Researcher: The target is phosphoribosylpyrophosphate synthetase from Saprospirales, possibly a single domain of it.

Target sequence: MKLSKYRTMVDALNKLSQKGYKNGFKLRDKFLESLGSGKKYRPEDLCIVEYHRFEGETNPSDMSVVFALRSKNGEKGTVVSSYGTYANMSLISFLDKVKIQDRTAVAGK

Starting nanobody, numbered sequentially along the chain: QVQLQESGGGLVQPGGSLRLSCAASGSSFRIETAGWYRQAPGKQREQVATIDSKGKTTYADSVKGRFTISRDNAKNTVYLQMNSLKPEDTAVYYCNALTRDSDGFYLLSWGQGTQVTVSS

Structure prediction before any mutation:
């Protein structure tokens, strides 16, 4: 399991914002909604460009993952998924369906 | 959504002081971590100071001993006290805050920025 190279979740979110991942996403029903644009996406409309894991402060099994997402229409944003005690199983299930971007394909573009 | 509003910027002489405020507003949220960042013309945005939910702070080396970050949770406001200001501190200062809403979702929000000018 790969731990994040960033010291904190905020460090990761700040760096992702500098890369254009400025908007937060929130699960709403079966769609992931951009809080910036108001657009709603199904899992097939998105890809995971990168992700970063952080352990919980009090209980290490209460980890969180920051996901950097890109939509088919080019919107970039982030969503945070919590695991363990505070898990949102609907969000986890949604993200399990989202493709992870192939780093080799990105480099060839 | 959480909105952040900076205030307290302005023009000040070297050696002077300013106090920046960052007021957070919105429905049903809690500030986890907040920070102050600055960007001078032609430079990358840099972290100035951060404060977490337990009150633990960090500072950039260039501001240690001169700047103090604090927070007032009852007012959902974060402050940056800037003392012994130097021309090199001239920049647009931005606050950000990692908030947690009533559904437990994290959201990072940024303010619009406030100009600080230290004239020599």
């Amino acid at each position: 399991m790969k731990l994040s190279k960033y010291r904190t979740m905020v460090d990761a979110l700040n760096k992702l914002s500098q890369k254009g991942y400025k908007n937060g996403f929130k699960l709403r029903d079966k769609f992931l909604e951009s809080l910036g644009s108001g657009k709603k996406y199904r899992p097939e409309d998105l890809c995971i460009v990168e992700y970063h894991r952080f352990e919980g402060e009090t209980n290490p099994s209460d980890m969180s993952v920051v996901f950097a997402l890109r939509s088919k229409n080019g919107e970039k944003g982030t969503v945070v998924s919590s695991y363990g005690t505070y898990a949102n199983m609907s969000l986890i299930s949604f993200l399990d369906k989202v493709k992870i971007q192939d780093r080799t394909a990105v480099a060839g573009k | 959504q959480v909105q952040l509003q900076e205030s307290g910027g302005g023009l000040v002489q070297p050696g002077g002081s300013l106090r920046l405020s960052c007021a957070a507003s919105g429905s049903s949220f809690r500030i986890e971590t907040a920070g102050w960042y600055r960007q001078a013309p032609g430079k990358q945005r840099e972290q100035v100071a951060t404060i977490d939910s337990k009150g633990k702070t960090t500072y950039a080396d260039s501001v240690k001993g001169r700047f103090t970050i604090s927070r007032d949770n009852a007012k959902n406001t974060v402050y940056l006290q800037m003392n012994s200001l130097k021309p090199e501190d001239t920049a647009v200062y931005y606050c950000n805050a990692l908030t947690r809403d009533s559904d437990g979702f994290y959201l990072l929000s940024w303010g619009q920025g406030t100009q600080v000018t230290v004239s020599s």

Modeller: Every structure and binding outcome discussed here is computed rather than measured.

Researcher: Is it true that G104→H + F105→Q would leave binding unaffected?

Modeller: No, predicted binding rises sharply, and this variant becomes the parent sequence. Both positions lie in CDR3. Glycine had no steady contact, whereas histidine rests against target Y86 and hydrogen-bonds to the A87 backbone. Glutamine keeps phenylalanine's contacts with target K26 and L27 and adds a hydrogen bond to the L27 backbone. Pairing with exposed backbone plausibly anchors the loop, though the credit cannot be divided.

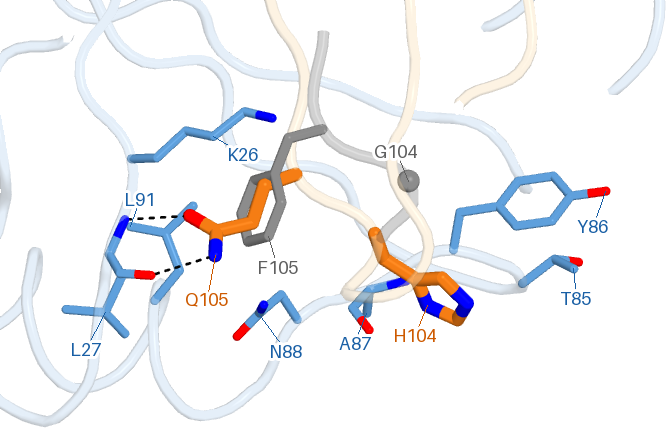
G104→H + F105→Q near target K26, L27, Y86 and A87, with old side chains gray, new ones orange and target residues blue. Throughout, dashed lines are the polar contacts of just the one model drawn; the discussion ignores those that don't recur across predictions.

Researcher: Should T33→I + R100→L be avoided?

Modeller: Yes, predicted binding drops, so the parent sequence stays. In CDR1, isoleucine touches target V10 just as threonine did. In CDR3, arginine lay against target Y86, while leucine finds no steady partner. That lost contact is the likelier cause, although neither substitution is isolated.

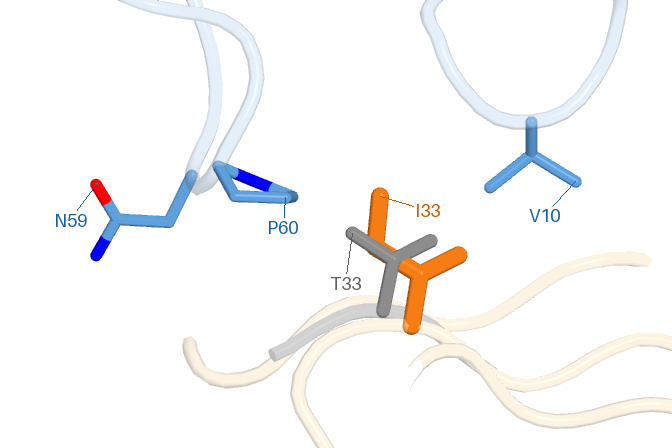
T33→I beside target V10.

Researcher: What happens to binding in the Y106→I variant?

Modeller: It is predicted to go up, and isoleucine is carried forward. Tyrosine at this CDR3 position touched target V80 and S82. Isoleucine keeps only V80, and binder W110 also loses contact with target N14. An aliphatic side chain is a reasonable partner for valine, but these contacts do not explain the gain.

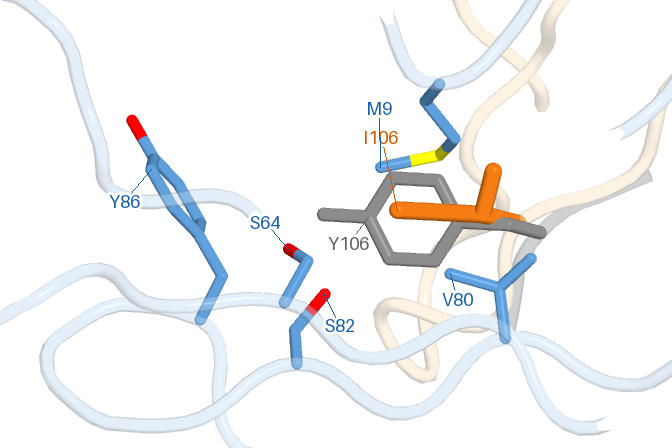
Y106→I near target V80 and S82.

Researcher: What is the expected affinity change for the T33→E variant?

Modeller: None to speak of, so the parent sequence keeps threonine. Where threonine touched only target V10, glutamate lies along T8, M9 and V10 and hydrogen-bonds to the backbone of M9 and V10. Binder Q47 and N96 gain hydrogen bonds to target D11 and N14, while binder L98 loses V10. The cost of stripping water from a carboxylate may offset the new bonds.

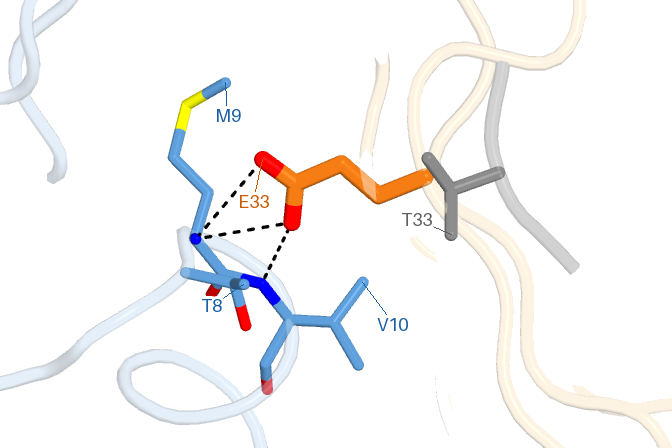
T33→E beside target T8, M9 and V10.

Researcher: Is it true that N96→S + L98→I would leave binding unaffected?

Modeller: No, predicted binding falls steeply, and neither is kept. In CDR3, asparagine grazed target V10 and N14, and the shorter serine has no steady contact. Leucine covered target M9 and V10, but isoleucine reaches only V10. Binder W110 regains target N14, yet the loop probably fits this helix less snugly.

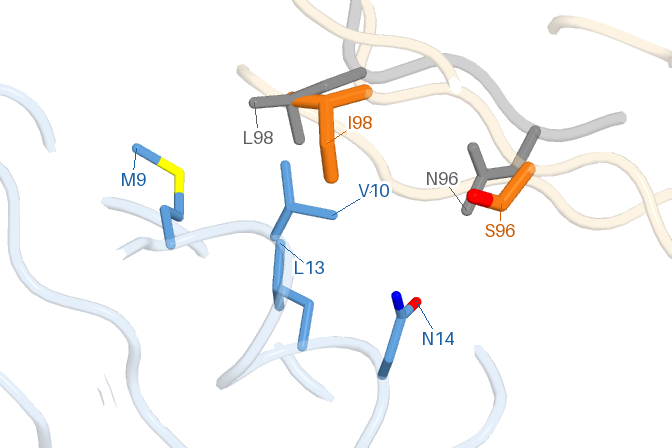
N96→S + L98→I facing target M9, V10 and N14.

Researcher: Should E32→V + L107→F be avoided?

Modeller: No, the pair boosts predicted binding and joins the parent sequence. In CDR1, glutamate had no steady contact, and valine brushes target E57, so removing a negative charge near that acid may help. In CDR3, phenylalanine retains leucine's contacts with target G24 and L35 and adds K26, whose long side chain can lie against a ring. Binder D103 also gains a salt bridge with K26, and binder Q105 a hydrogen bond to the target's F25 backbone.

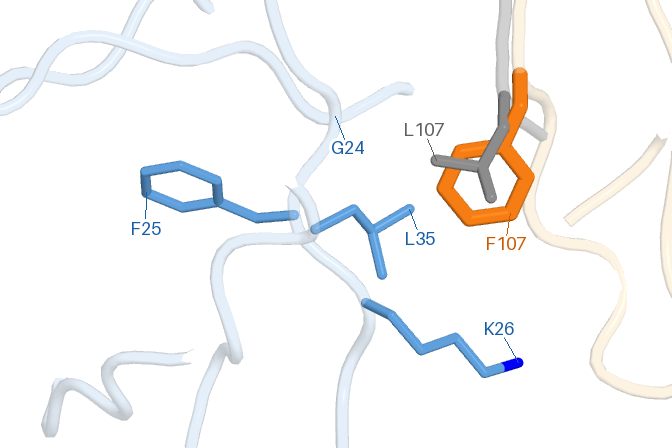
L107→F among target G24, K26 and L35.

Researcher: What happens to binding in the L98→F + I106→L variant?

Modeller: It goes down in the prediction, and the parent sequence stands. Phenylalanine keeps target M9 and V10 and extends to L13, while leucine at 106 touches target V80 as isoleucine did. No contact loss explains the drop; one of the new shapes may simply fit less comfortably.

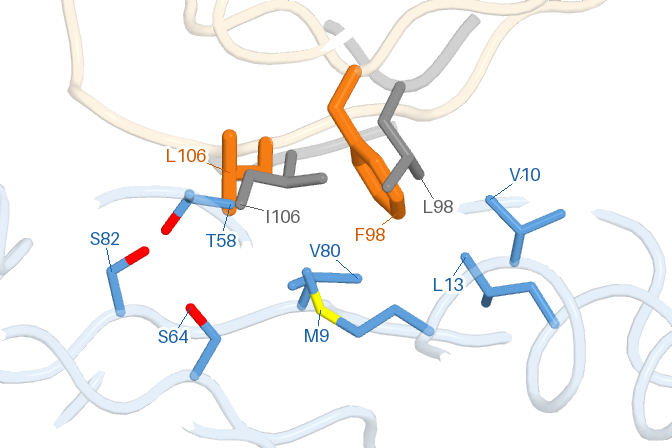
L98→F + I106→L near target M9, V10, L13 and V80.

Researcher: What is the expected affinity change for the V32→A + F107→L variant?

Modeller: A decrease, so V32 and F107 remain. Alanine loses valine's light touch on target E57, and leucine holds target G24 and L35 but lets go of K26. The bonds from binder D103 to K26 and from binder Q105 to target F25 also vanish. This supports a role for the ring at 107, though position 32 changes too.

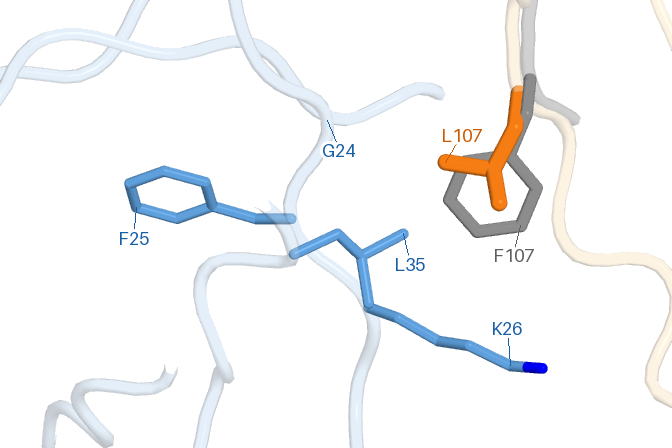
F107→L among target G24, K26 and L35.

Researcher: Is it true that T33→E + I106→Y would leave binding unaffected?

Modeller: No, predicted binding rises, and this becomes the parent sequence. Threonine only skimmed target V10 and E57, whereas glutamate lies against T8 and M9 and again bonds to the M9 and V10 backbone. Tyrosine keeps target V80, recovers S82 and now hydrogen-bonds to it. The bonds from binder Q47 and N96 to target D11 and N14 also appear. Earlier, glutamate alone was neutral and isoleucine beat tyrosine, so their value seems to depend on each other or on the rest of the sequence.

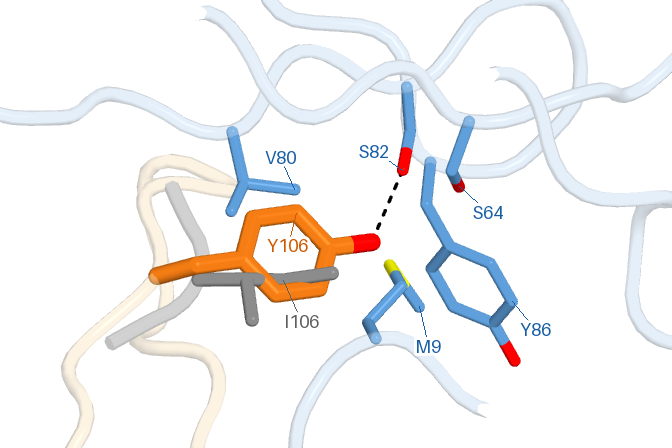
I106→Y near target V80 and S82.

Researcher: Should T58→N + Y106→I be avoided?

Modeller: Yes, computed binding weakens, and both are dropped. At binder position 58, in CDR2, asparagine touches target R7 as threonine did. Isoleucine keeps target V80 but gives up S82 and its hydrogen bond. Tyrosine may earn its place only when its hydroxyl has a partner, though the asparagine could also contribute.

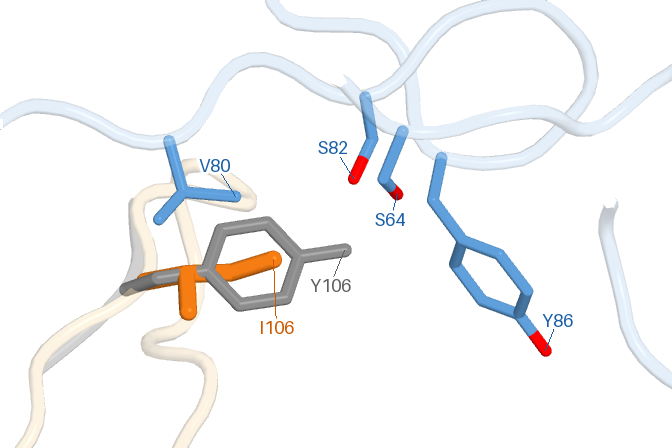
Y106→I beside target V80 and S82.

Researcher: What happens to binding in the H104→R variant?

Modeller: It is predicted to stay put, so histidine remains. Both side chains rest against target Y86 and A87 and bond to the A87 backbone; arginine trades histidine's backbone bond with Y86 for one with T85. This target loop seems to accept either flat, hydrogen-donating group.

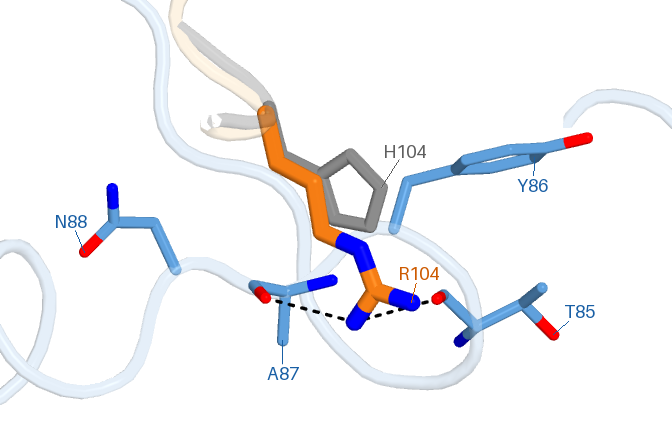
H104→R beside target T85, Y86 and A87.

Researcher: What is the expected affinity change for the T58→W + Q105→W variant?

Modeller: A decrease, leaving the parent sequence unchanged. Tryptophan at 58 touches target R7, as threonine did. At 105 it spreads over target K26, L27, N88 and L91 but forfeits glutamine's bond to the L27 backbone. Neighbouring binder residues H104 and F107 lose contact with target A87 and K26, respectively. Despite new framework hydrogen bonds, the bulk may disturb CDR3.

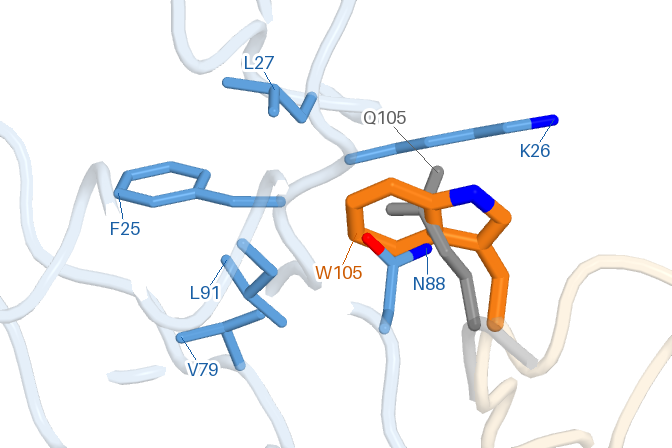
Q105→W among target K26, L27, N88 and L91.

Researcher: Is it true that D52→K + D103→Q would leave binding unaffected?

Modeller: Yes, essentially unaffected in the prediction, and neither is adopted. In CDR2, aspartate just grazed target T8, while lysine touches T8 and E57 and bonds to the R7 backbone, with no net benefit. Position 103 in CDR3 bonds to target N88 through its own backbone, which probably explains why glutamine preserves that link.

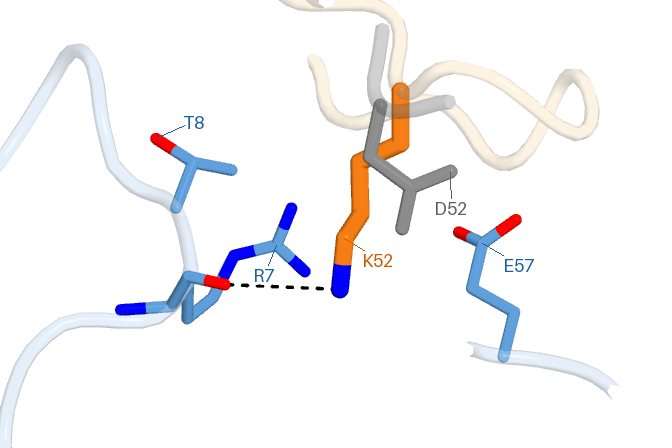
D52→K near target R7, T8 and E57.

Researcher: Should T58→K + F107→Y be avoided?

Modeller: Not necessarily; the pair is predicted to be neutral, so the parent sequence stays. Lysine keeps threonine's contact with target R7 but brings like charges together. Tyrosine retains the ring contacts with target K26 and L35 and adds a hydrogen bond to K26. The effects may cancel, or both may be small.

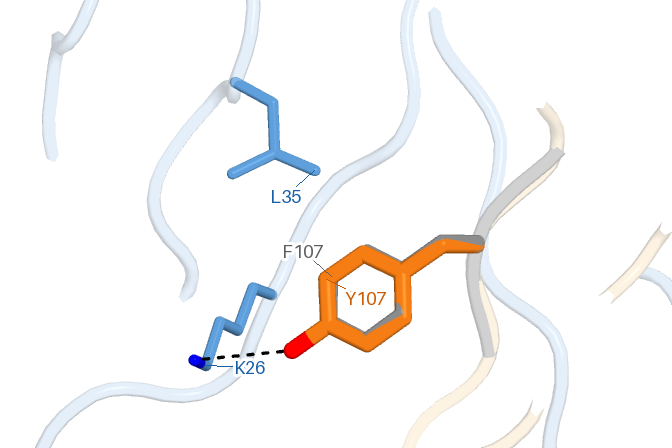
F107→Y beside target K26 and L35.

Researcher: What happens to binding in the E33→W + Q105→D variant?

Modeller: Predicted binding falls a long way, and the variant is discarded. Tryptophan touches only target V10, losing glutamate's backbone bonds to M9 and V10. Aspartate exchanges glutamine's bond to the target's L27 backbone for a salt bridge with K26. The binder shifts position, and its D101 and D103 also pair with K26, while its R100 leaves target Y86. Exposed salt bridges appear to be poor replacements for the backbone anchors.

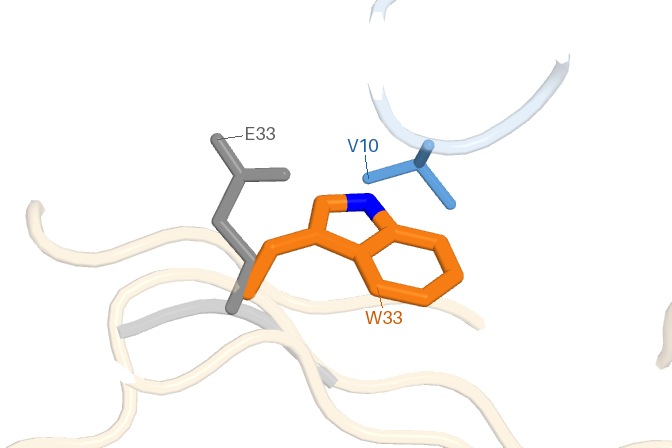
E33→W near target V10, with the old binder laid onto the new pose.

Researcher: What is the expected affinity change for the R100→P + Y106→R variant?

Modeller: A decrease, so neither is carried forward. R100 formed a salt bridge with target E57 and leaned on Y86, and proline does neither. Arginine at 106 keeps target V80 but swaps the S82 hydrogen bond for one with S64. Binder H104 also loses its backbone bonds to target Y86 and A87, suggesting that the damage spreads along the loop.

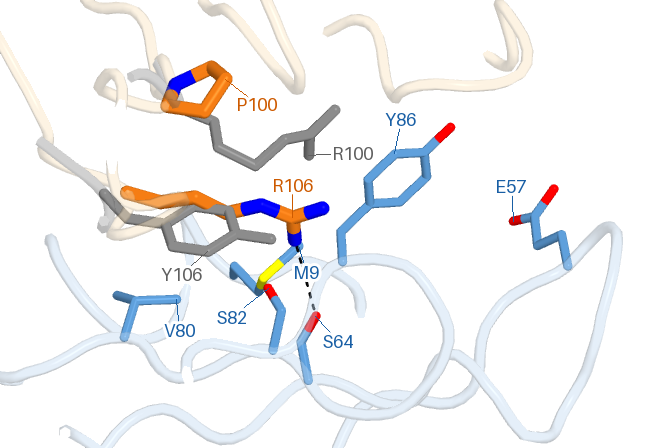
R100→P + Y106→R near target E57, S64, V80, S82 and Y86.

Researcher: Is it true that S53→H + L98→V would leave binding unaffected?

Modeller: No, modelled binding drops, and the parent sequence holds. In CDR2, histidine keeps serine's contact with target E57 and adds a bond to the G56 backbone. Valine touches target V10 as well as leucine's partner M9. These contacts do not account for the decline, though the shorter valine may fill the space less well.

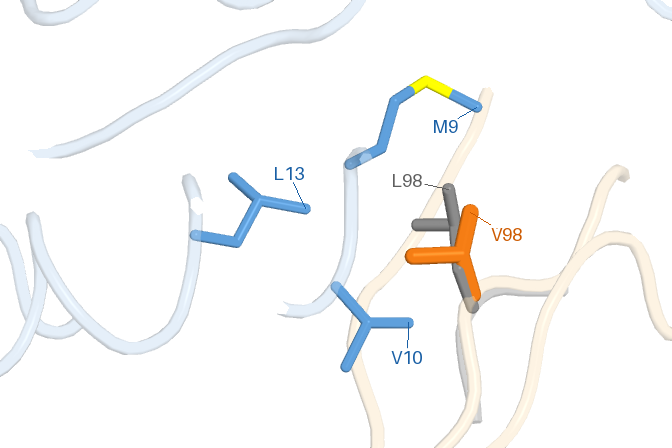
L98→V facing target M9, V10 and L13.

Researcher: Should T50→I + L98→F be avoided?

Modeller: Yes, predicted binding declines, and both are left out. In CDR2, threonine brushed target D11, and isoleucine makes only glancing contact with R7, T8, V10 and D11. Phenylalanine reaches beyond target M9 to L13 and V80, but binder L108 loses target V10, perhaps through crowding. Every replacement of L98 has accompanied a predicted loss, though always alongside another substitution.

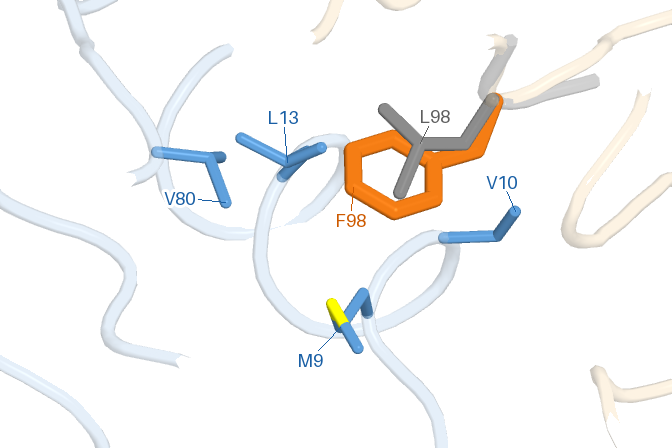
L98→F among target M9, V10, L13 and V80.

Researcher: What happens to binding in the R100→H variant?

Modeller: It is predicted to go down, so arginine stays. Histidine, shorter and mostly uncharged, loses both the salt bridge with target E57 and the contact with Y86. Binder H104 again loses its backbone bonds to target Y86 and A87. With this substitution isolated, arginine appears both to grip the target and to steady the nearby loop.

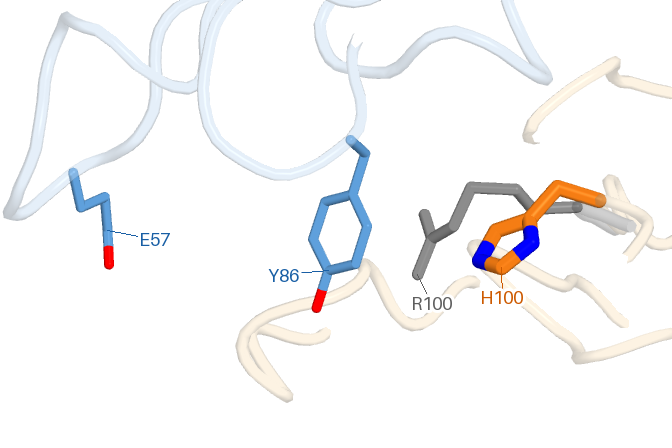
R100→H near target E57 and Y86.

Researcher: Which design is best overall, and what does this target want from a binder?

Modeller: The best carries E32→V + T33→E + G104→H + F105→Q + L107→F, with Y106 restored. It is predicted to bind far better than the start, with a confidently modelled interface.

Final sequence: QVQLQESGGGLVQPGGSLRLSCAASGSSFRIVEAGWYRQAPGKQREQVATIDSKGKTTYADSVKGRFTISRDNAKNTVYLQMNSLKPEDTAVYYCNALTRDSDHQYFLSWGQGTQVTVSS

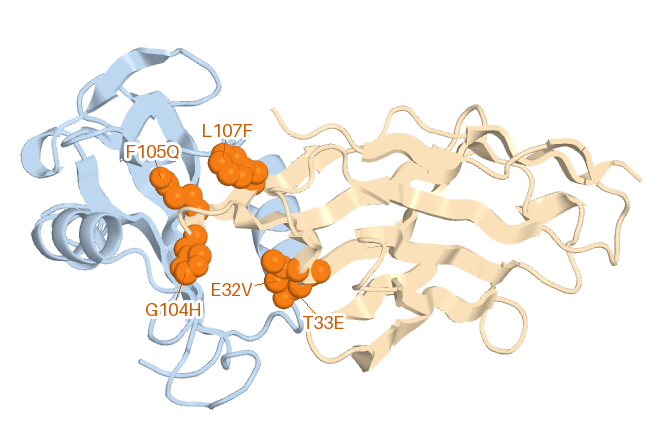
The whole final complex, with the target pale blue, the binder pale orange and side chains that differ from the start as orange spheres.

Modeller: The predictions favor side chains that pair with exposed target backbone: histidine or arginine at binder position 104 for the loop around A87, glutamine at 105 for L27, and, in this final context, glutamate at 33 for M9 and V10. They favor arginine at 100, spanning target E57 and Y86, and an aromatic ring at 107 against target K26 and L35. Tyrosine at 106, over target V80, seems preferable when it can bond to S82. Leucine at 98 and asparagine at 96 look worth keeping against target M9 and N14.

They argue against replacing R100 and, less directly because those substitutions came in pairs, against reshaping L98 or trading backbone hydrogen bonds for bulky rings or extra salt bridges to target K26. Added contacts alone often bring no predicted gain on this surface.